Target, ribosomal-protein-alanine N-acetyltransferase from Longimicrobium (possibly a single domain): MLTPMRLTTPRLIVRLAEADDVSEIVRFFSDNREHLAESRPRMGAEFFTAGFWAAQVRANLAEFRDGRSVRLFFFDAARPERVVGNANFTQIFRSPAYCCVLGYGLDREYEGRGVMREALEAALGYMFTEQNMHRIEANYIPRNERSGRLLRRLGFVVEGFARDYLLLNGKWEDHVRTSLTNPAWREY

Starting nanobody, numbered sequentially along the chain: QVQLQESGGGLEQPGGSLRLSCATSGVILKFYATGWYRQAPGKQRELVATFPSSDSIKYADFVEGRFTISRDNAKNTVYLQMNGLRPEDTAVYYCHARSLFKLEGRPRQYWGQGTQVTVSS

Here is the predicted structure of the unmutated complex.
Amino acid sequence: MLTPMRLTTPRLIVRLAEADDVSEIVRFFSDNREHLAESRPRMGAEFFTAGFWAAQVRANLAEFRDGRSVRLFFFDAARPERVVGNANFTQIFRSPAYCCVLGYGLDREYEGRGVMREALEAALGYMFTEQNMHRIEANYIPRNERSGRLLRRLGFVVEGFARDYLLLNGKWEDHVRTSLTNPAWREY
Amino acid sequence: QVQLQESGGGLEQPGGSLRLSCATSGVILKFYATGWYRQAPGKQRELVATFPSSDSIKYADFVEGRFTISRDNAKNTVYLQMNGLRPEDTAVYYCHARSLFKLEGRPRQYWGQGTQVTVSS
Repeated sequence: MLTPMRLTTPRLIVRLAEADDVSEIVRFFSDNREHLAESRPRMGAEFFTAGFWAAQVRANLAEFRDGRSVRLFFFDAARPERVVGNANFTQIFRSPAYCCVLGYGLDREYEGRGVMREALEAALGYMFTEQNMHRIEANYIPRNERSGRLLRRLGFVVEGFARDYLLLNGKWEDHVRTSLTNPAWREY
Repeated sequence: QVQLQESGGGLEQPGGSLRLSCATSGVILKFYATGWYRQAPGKQRELVATFPSSDSIKYADFVEGRFTISRDNAKNTVYLQMNGLRPEDTAVYYCHARSLFKLEGRPRQYWGQGTQVTVSS
């Protein structure tokens, strides 16, 4: 099997990317470069190349097999070649923490229609059930009220405030720290 | 390993009320389609009430406004408030959860062991 797993929802296919997806990934990030820039580290020119993403796709698959990350892309179910967003679960720690960190982004044209909520409900369900996570952390820049509302609707709880948490778009940005825990978590 | 455990069944009179509870572990309810099915002896299992997604509720036609499904996400528990009970409501009531996603083309599904509801005739 070339793809280690595939999730489907009414509007989306959610999976790791493969070699055939590289050109569409480059298109997605290029078209949304300015839209996503406020919440992402500055990216060098290589980030927007096919060569970079061909290597990154292979690395993402290797990391998934090793249990070190789950880096997902969302595809429009009606146009399954089209990337509409992504979600990365990184900094995965197993026993005794069973935790990870979530970051995500969505195509500007898909905002305001519940697409990210649908994607994250599936991805979070997968991470808690199939990857046996107890705790998932997600942090957002305070002025990003849309992310704050989304995380609250998904059940994330504010835990604190991280000063100068990340260097984003040339500026150190504060973040609201949130987490979601699985109260039904059980040791296998 | 996902566990669903029902409680709150029992014997009741026509017109009476019962509240069923389903405690869940191993899943976070808001990320699953969750609800209640029932099965009377010799009959097929049938839907009673469900949250088919995080924002919606669906009831079977025979409920006729008598039952209310609810959930407490903090306690990871689904409830069925049953009012106006009738003898035909006698059945084993099962809690059910189904993932909102399909993994490799198939949803994850889980059933409880069931709780008996008996309404005297």

All structures and binding outcomes here were computed, not measured.

## Design 1

Ile28Thr + Leu100Phe was predicted to be about equivalent to the starting nanobody, which remained the current lead. In CDR1, Thr28 traded isoleucine's packing against target Phe128, Asn182 and Pro183 for a hydrogen bond to Asn182. In CDR3, Phe100 rested against target Glu121, which leucine had only grazed.

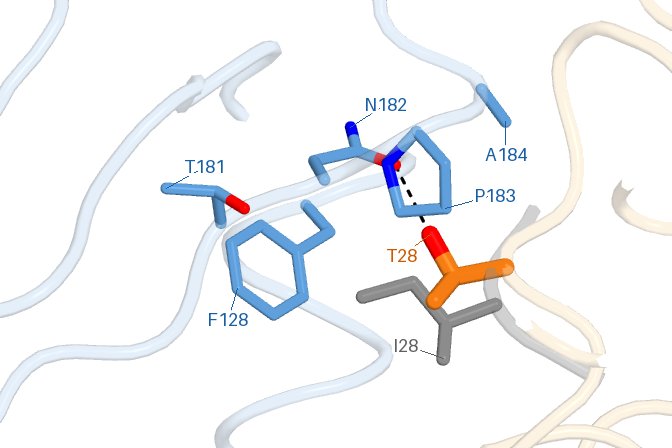
Ile28Thr near target Phe128, Asn182 and Pro183, with the old side chain gray, the new one orange and target residues blue. In every panel, a dashed line is a polar contact in that particular model; the text follows the consensus of the predictions, so the two can differ.

## Design 2

With Phe101Tyr + Glu104Asn, the predicted interaction was reinforced, and this became the current lead. Tyr101 kept the ring's contacts with target Leu7, Ala122, Gly125 and Tyr126, while Asn104 kept the hydrogen bonds to the backbone of target Arg6. The unchanged contacts did not explain the gain or credit either CDR3 substitution.

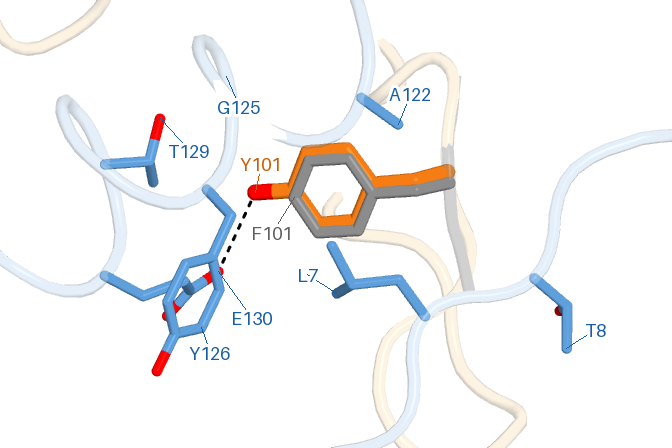
Phe101Tyr beside target Leu7, Ala122, Gly125 and Tyr126.

## Design 3

The Leu100Ile + Leu103Asn + Arg108Asp mutant was expected to bind far less avidly than the current lead. It could not be placed reliably on the target. Leu103 had lain against target Met5, Leu7 and Glu130, and Arg108 had formed a salt bridge with Glu130. Lost hydrophobic contact and charge repulsion were plausible causes, though no substitution was isolated.

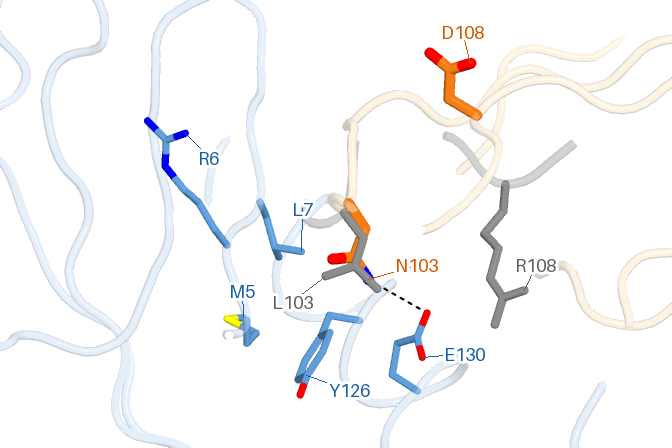
Leu103Asn and Arg108Asp near target Met5, Leu7 and Glu130.

## Design 4

Tyr101Lys was predicted to be far worse than the current lead. No dependable binding arrangement emerged. A flexible, charged chain probably made a poor replacement for the ring that had covered the largely nonpolar patch at target Leu7, Ala122, Gly125 and Tyr126.

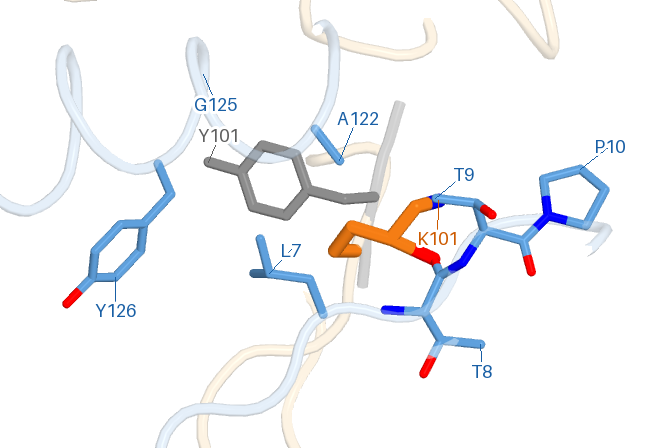
Tyr101Lys near target Leu7, Ala122, Gly125 and Tyr126.

## Design 5

Ile28Val left the modelled interaction essentially undisturbed and was not carried forward. Valine reached the same target residues, Phe128, Asn182 and Pro183, so isoleucine's extra carbon seemed dispensable. Binder Lys30 also picked up contact with target Gly155.

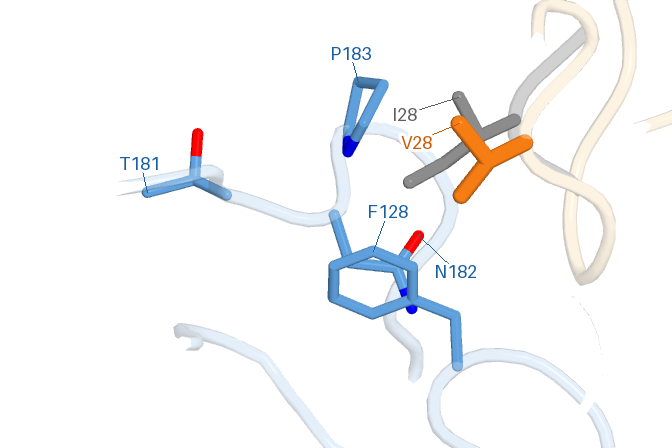
Ile28Val beside target Phe128, Asn182 and Pro183.

## Design 6

The Ile28Asn + Lys30Arg + Lys102Glu mutant was expected to bind more avidly than the current lead, and replaced it. Asn28 exchanged packing for a hydrogen bond to target Asn182. Arg30 lay against target Gly155, giving up lysine's contacts with Arg153 and Leu154 but also its unfavorable proximity to Arg117. Glu102 preserved the main-chain bond to target Thr8. Relief of repulsion may have helped, but the contributions could not be separated.

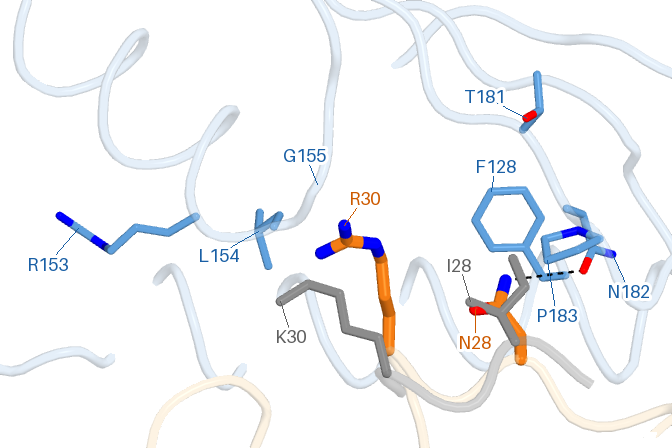
Ile28Asn and Lys30Arg near target Asn182, Leu154 and Gly155.

## Design 7

Arg30Tyr + Ser54Glu was far worse than the current lead in the prediction. Tyr30 added contact with target Leu154. In CDR2, however, Ser54 had hydrogen-bonded to target Arg117 and Glu121, whereas Glu54 only brushed Arg117. Replacing a small hydroxyl group with an acid near Glu121 was the likelier problem, though it was not tested alone.

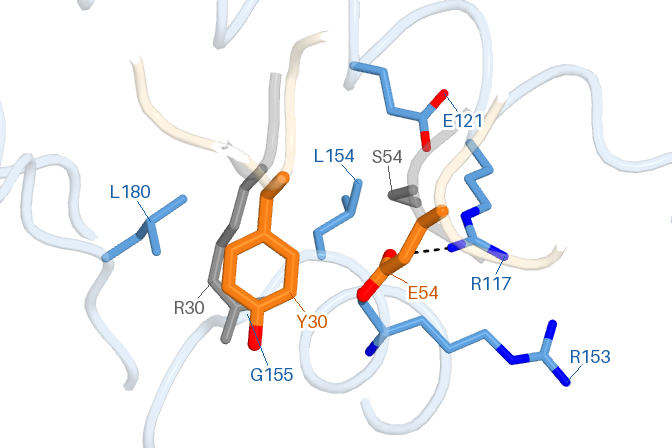
Arg30Tyr and Ser54Glu near target Arg117, Glu121, Leu154 and Gly155.

## Design 8

Tyr101Arg severely undermined the predicted interaction. In the current lead, Tyr101 had also come to hydrogen-bond with target Glu130. Arginine kept the nonpolar contacts, bonded to the backbone of target Gly125 and formed a salt bridge with Glu130, but binder Arg108 lost its own bridge to that residue. Together with the lysine result, this suggested that the site preferred an aromatic ring to a positive charge.

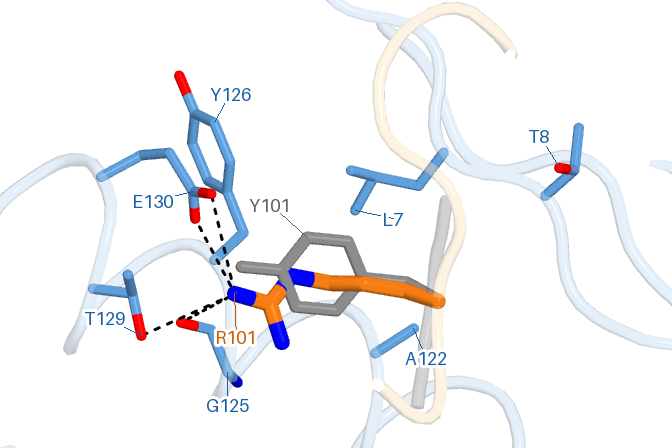
Tyr101Arg beside target Leu7, Gly125, Tyr126 and Glu130.

## Design 9

The Arg30Glu + Leu100His mutant was expected to bind much less avidly than the current lead. Neither new residue held a steady contact, where their predecessors had met target Gly155 and Glu121. Binder Ser54 also lost its bond to Glu121, and binder Tyr101 its contact with target Tyr126, suggesting a disturbance beyond the substituted positions.

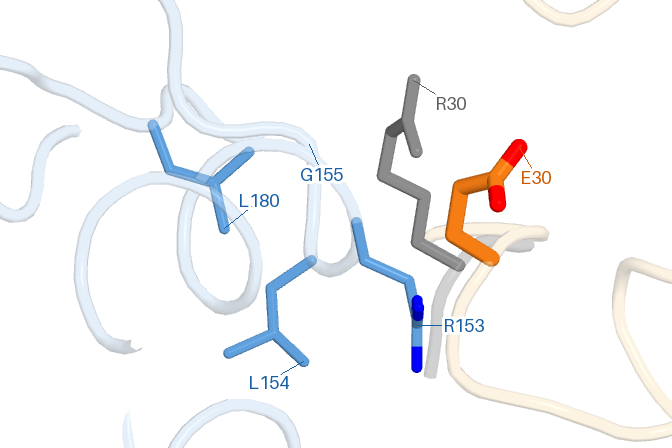
Arg30Glu near target Arg153, Leu154 and Gly155.

## Design 10

Val27Asp was predicted to be worse than the current lead. This CDR1 valine had scarcely reached target Ala184, while aspartate hydrogen-bonded to target Thr129. However, binder Asn28 lost its bond to target Asn182, and binder Phe31 lost contact with target Leu180. The new bond may have come at the cost of shifting the loop.

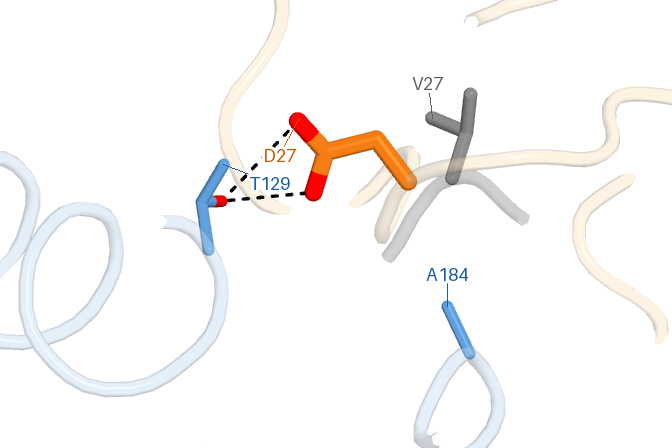
Val27Asp near target Thr129 and Ala184.

## Design 11

With Phe31Arg + Leu100Asp + Arg108Asn, the modelled interaction was greatly weakened. No reliable complex was obtained. Phe31 of CDR1 had nestled among target Glu121, Leu124, Gly125, Phe128 and Leu180, a mostly hydrophobic setting for arginine. The design also put an acid where Leu100 had met Glu121 and removed Arg108's charge pairing with target Glu130, so any of the substitutions could have contributed.

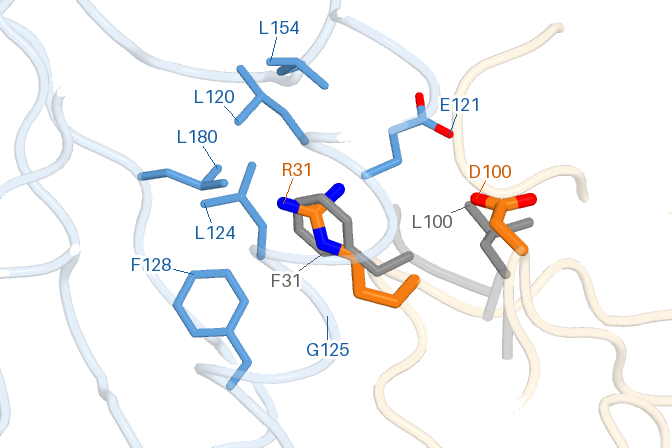
Phe31Arg and Leu100Asp near target Glu121, Leu124, Phe128 and Leu180.

## Design 12

The Gly26Arg + Leu103Gln mutant was expected to bind less avidly than the current lead. Arg26 in CDR1 made a main-chain bond with target Ala184 but brought a like charge against target Arg186. Gln103 only skimmed target Met5 and Arg6, losing leucine's contacts with Leu7 and Glu130. Either repulsion or poorer packing could have been responsible.

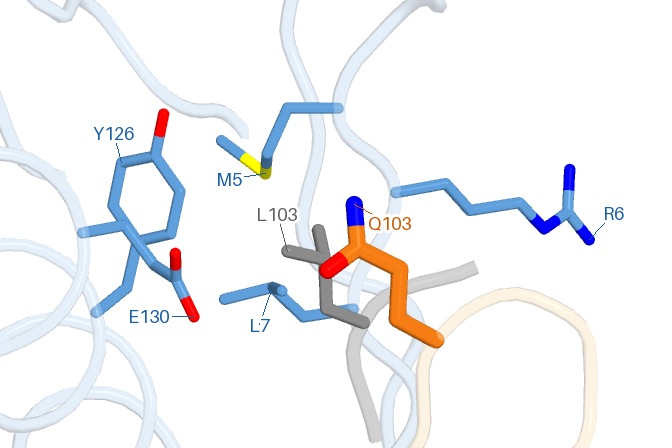
Leu103Gln near target Met5, Arg6, Leu7 and Glu130.

## Design 13

Phe31Tyr + Asp55Glu came out far worse than the current lead in the prediction. Tyr31 bonded to the backbone of target Leu154 but lost contact with Gly125 and Phe128. In CDR2, the longer Glu55 failed to keep aspartate's salt bridge with target Arg117. Both substitutions were conservative, which suggested that at least one site needed a precise fit.

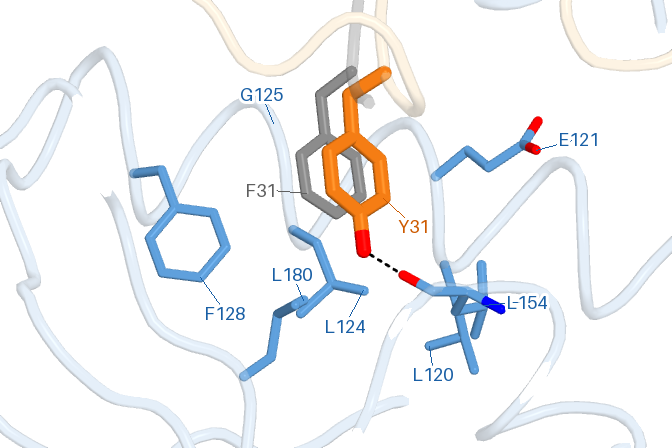
Phe31Tyr among target Leu124, Gly125, Phe128 and Leu154.

## Design 14

Arg30Lys + Leu103Phe sharply weakened the predicted interaction. Lys30 returned to target Arg153 and Leu154, while Phe103 kept target Met5 and Leu7 but exchanged Glu130 for Tyr126. Binder Asn28 lost its bond to target Asn182. Since earlier leads had carried Lys30, the bulky ring was a suspect, but these contacts did not account for so large a drop.

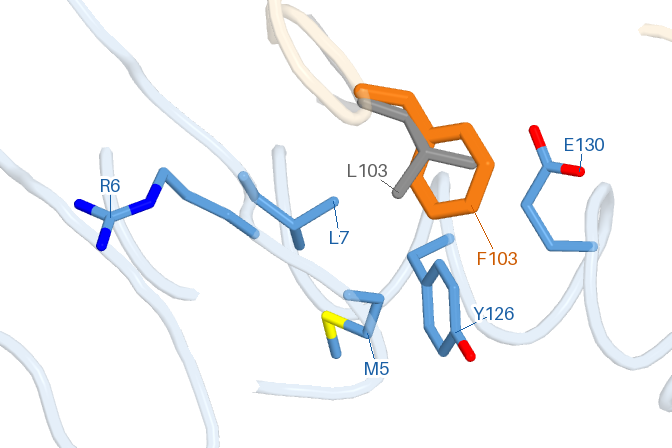
Leu103Phe near target Met5, Leu7, Tyr126 and Glu130.

## Design 15

The Tyr32Ala mutant was expected to bind far more avidly than the current lead, and was carried forward. Tyr32 in CDR1 had by then made only marginal contact with target Thr129, and alanine made no lasting contact. Elsewhere, binder Gln1 and Ser25 engaged target Arg186, and binder Gly26 regained a main-chain bond with target Ala184. Removing the ring may have let the loop settle better, though this explanation was indirect.

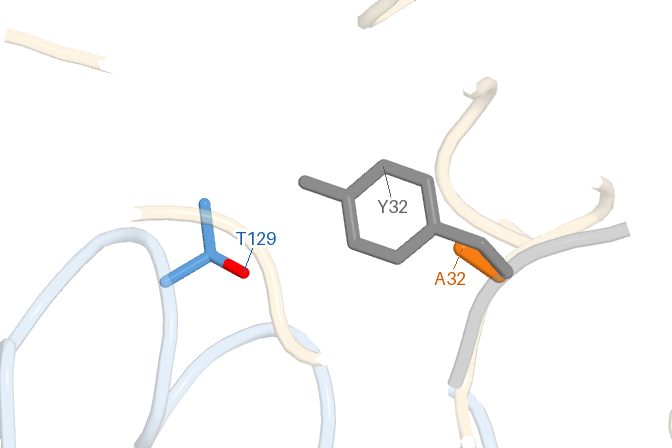
Tyr32Ala near target Thr129.

## Final design

Design 15 was the best overall, with far better predicted binding than the start and a confidently modelled interface. It carried Ile28Asn + Lys30Arg + Tyr32Ala + Phe101Tyr + Lys102Glu + Glu104Asn.

Final sequence: QVQLQESGGGLEQPGGSLRLSCATSGVNLRFAATGWYRQAPGKQRELVATFPSSDSIKYADFVEGRFTISRDNAKNTVYLQMNGLRPEDTAVYYCHARSLYELNGRPRQYWGQGTQVTVSS

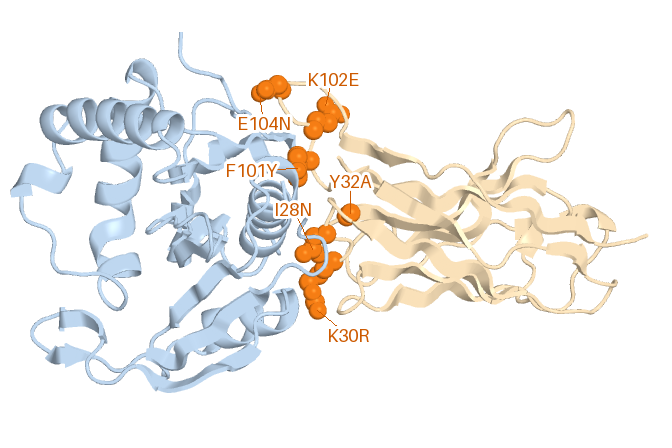
The final complex, with the target pale blue, the binder pale orange and side chains that differ from the start as orange spheres.

## What the predictions favored

The predictions favored aromatic rings at binder positions 31 and 101, on either side of the target helix containing Gly125: phenylalanine against Leu124, Phe128 and Leu180, and tyrosine or phenylalanine against Leu7, Ala122 and Tyr126. Around them, the best design kept binder Ser54 and Asp55 at target Arg117, Leu103 against target Leu7, and Arg108 paired with target Glu130. Those four positions, like 31, were only changed in combination, so their individual importance remained uncertain.

Binder positions 102 and 104 held the backbone of target Thr8 and Arg6 and accepted different side chains. Position 28 tolerated modestly sized polar or nonpolar residues, and arginine at 30 accompanied a gain. The clearest single improvement was a small side chain, alanine, at 32.

The predictions argued against positive charge at binder position 101 and aspartate at 27, and more tentatively against polar or bulky replacements for Leu103 and acids facing target Glu121. A new hydrogen bond or salt bridge was not favored when it came with the loss of established contacts.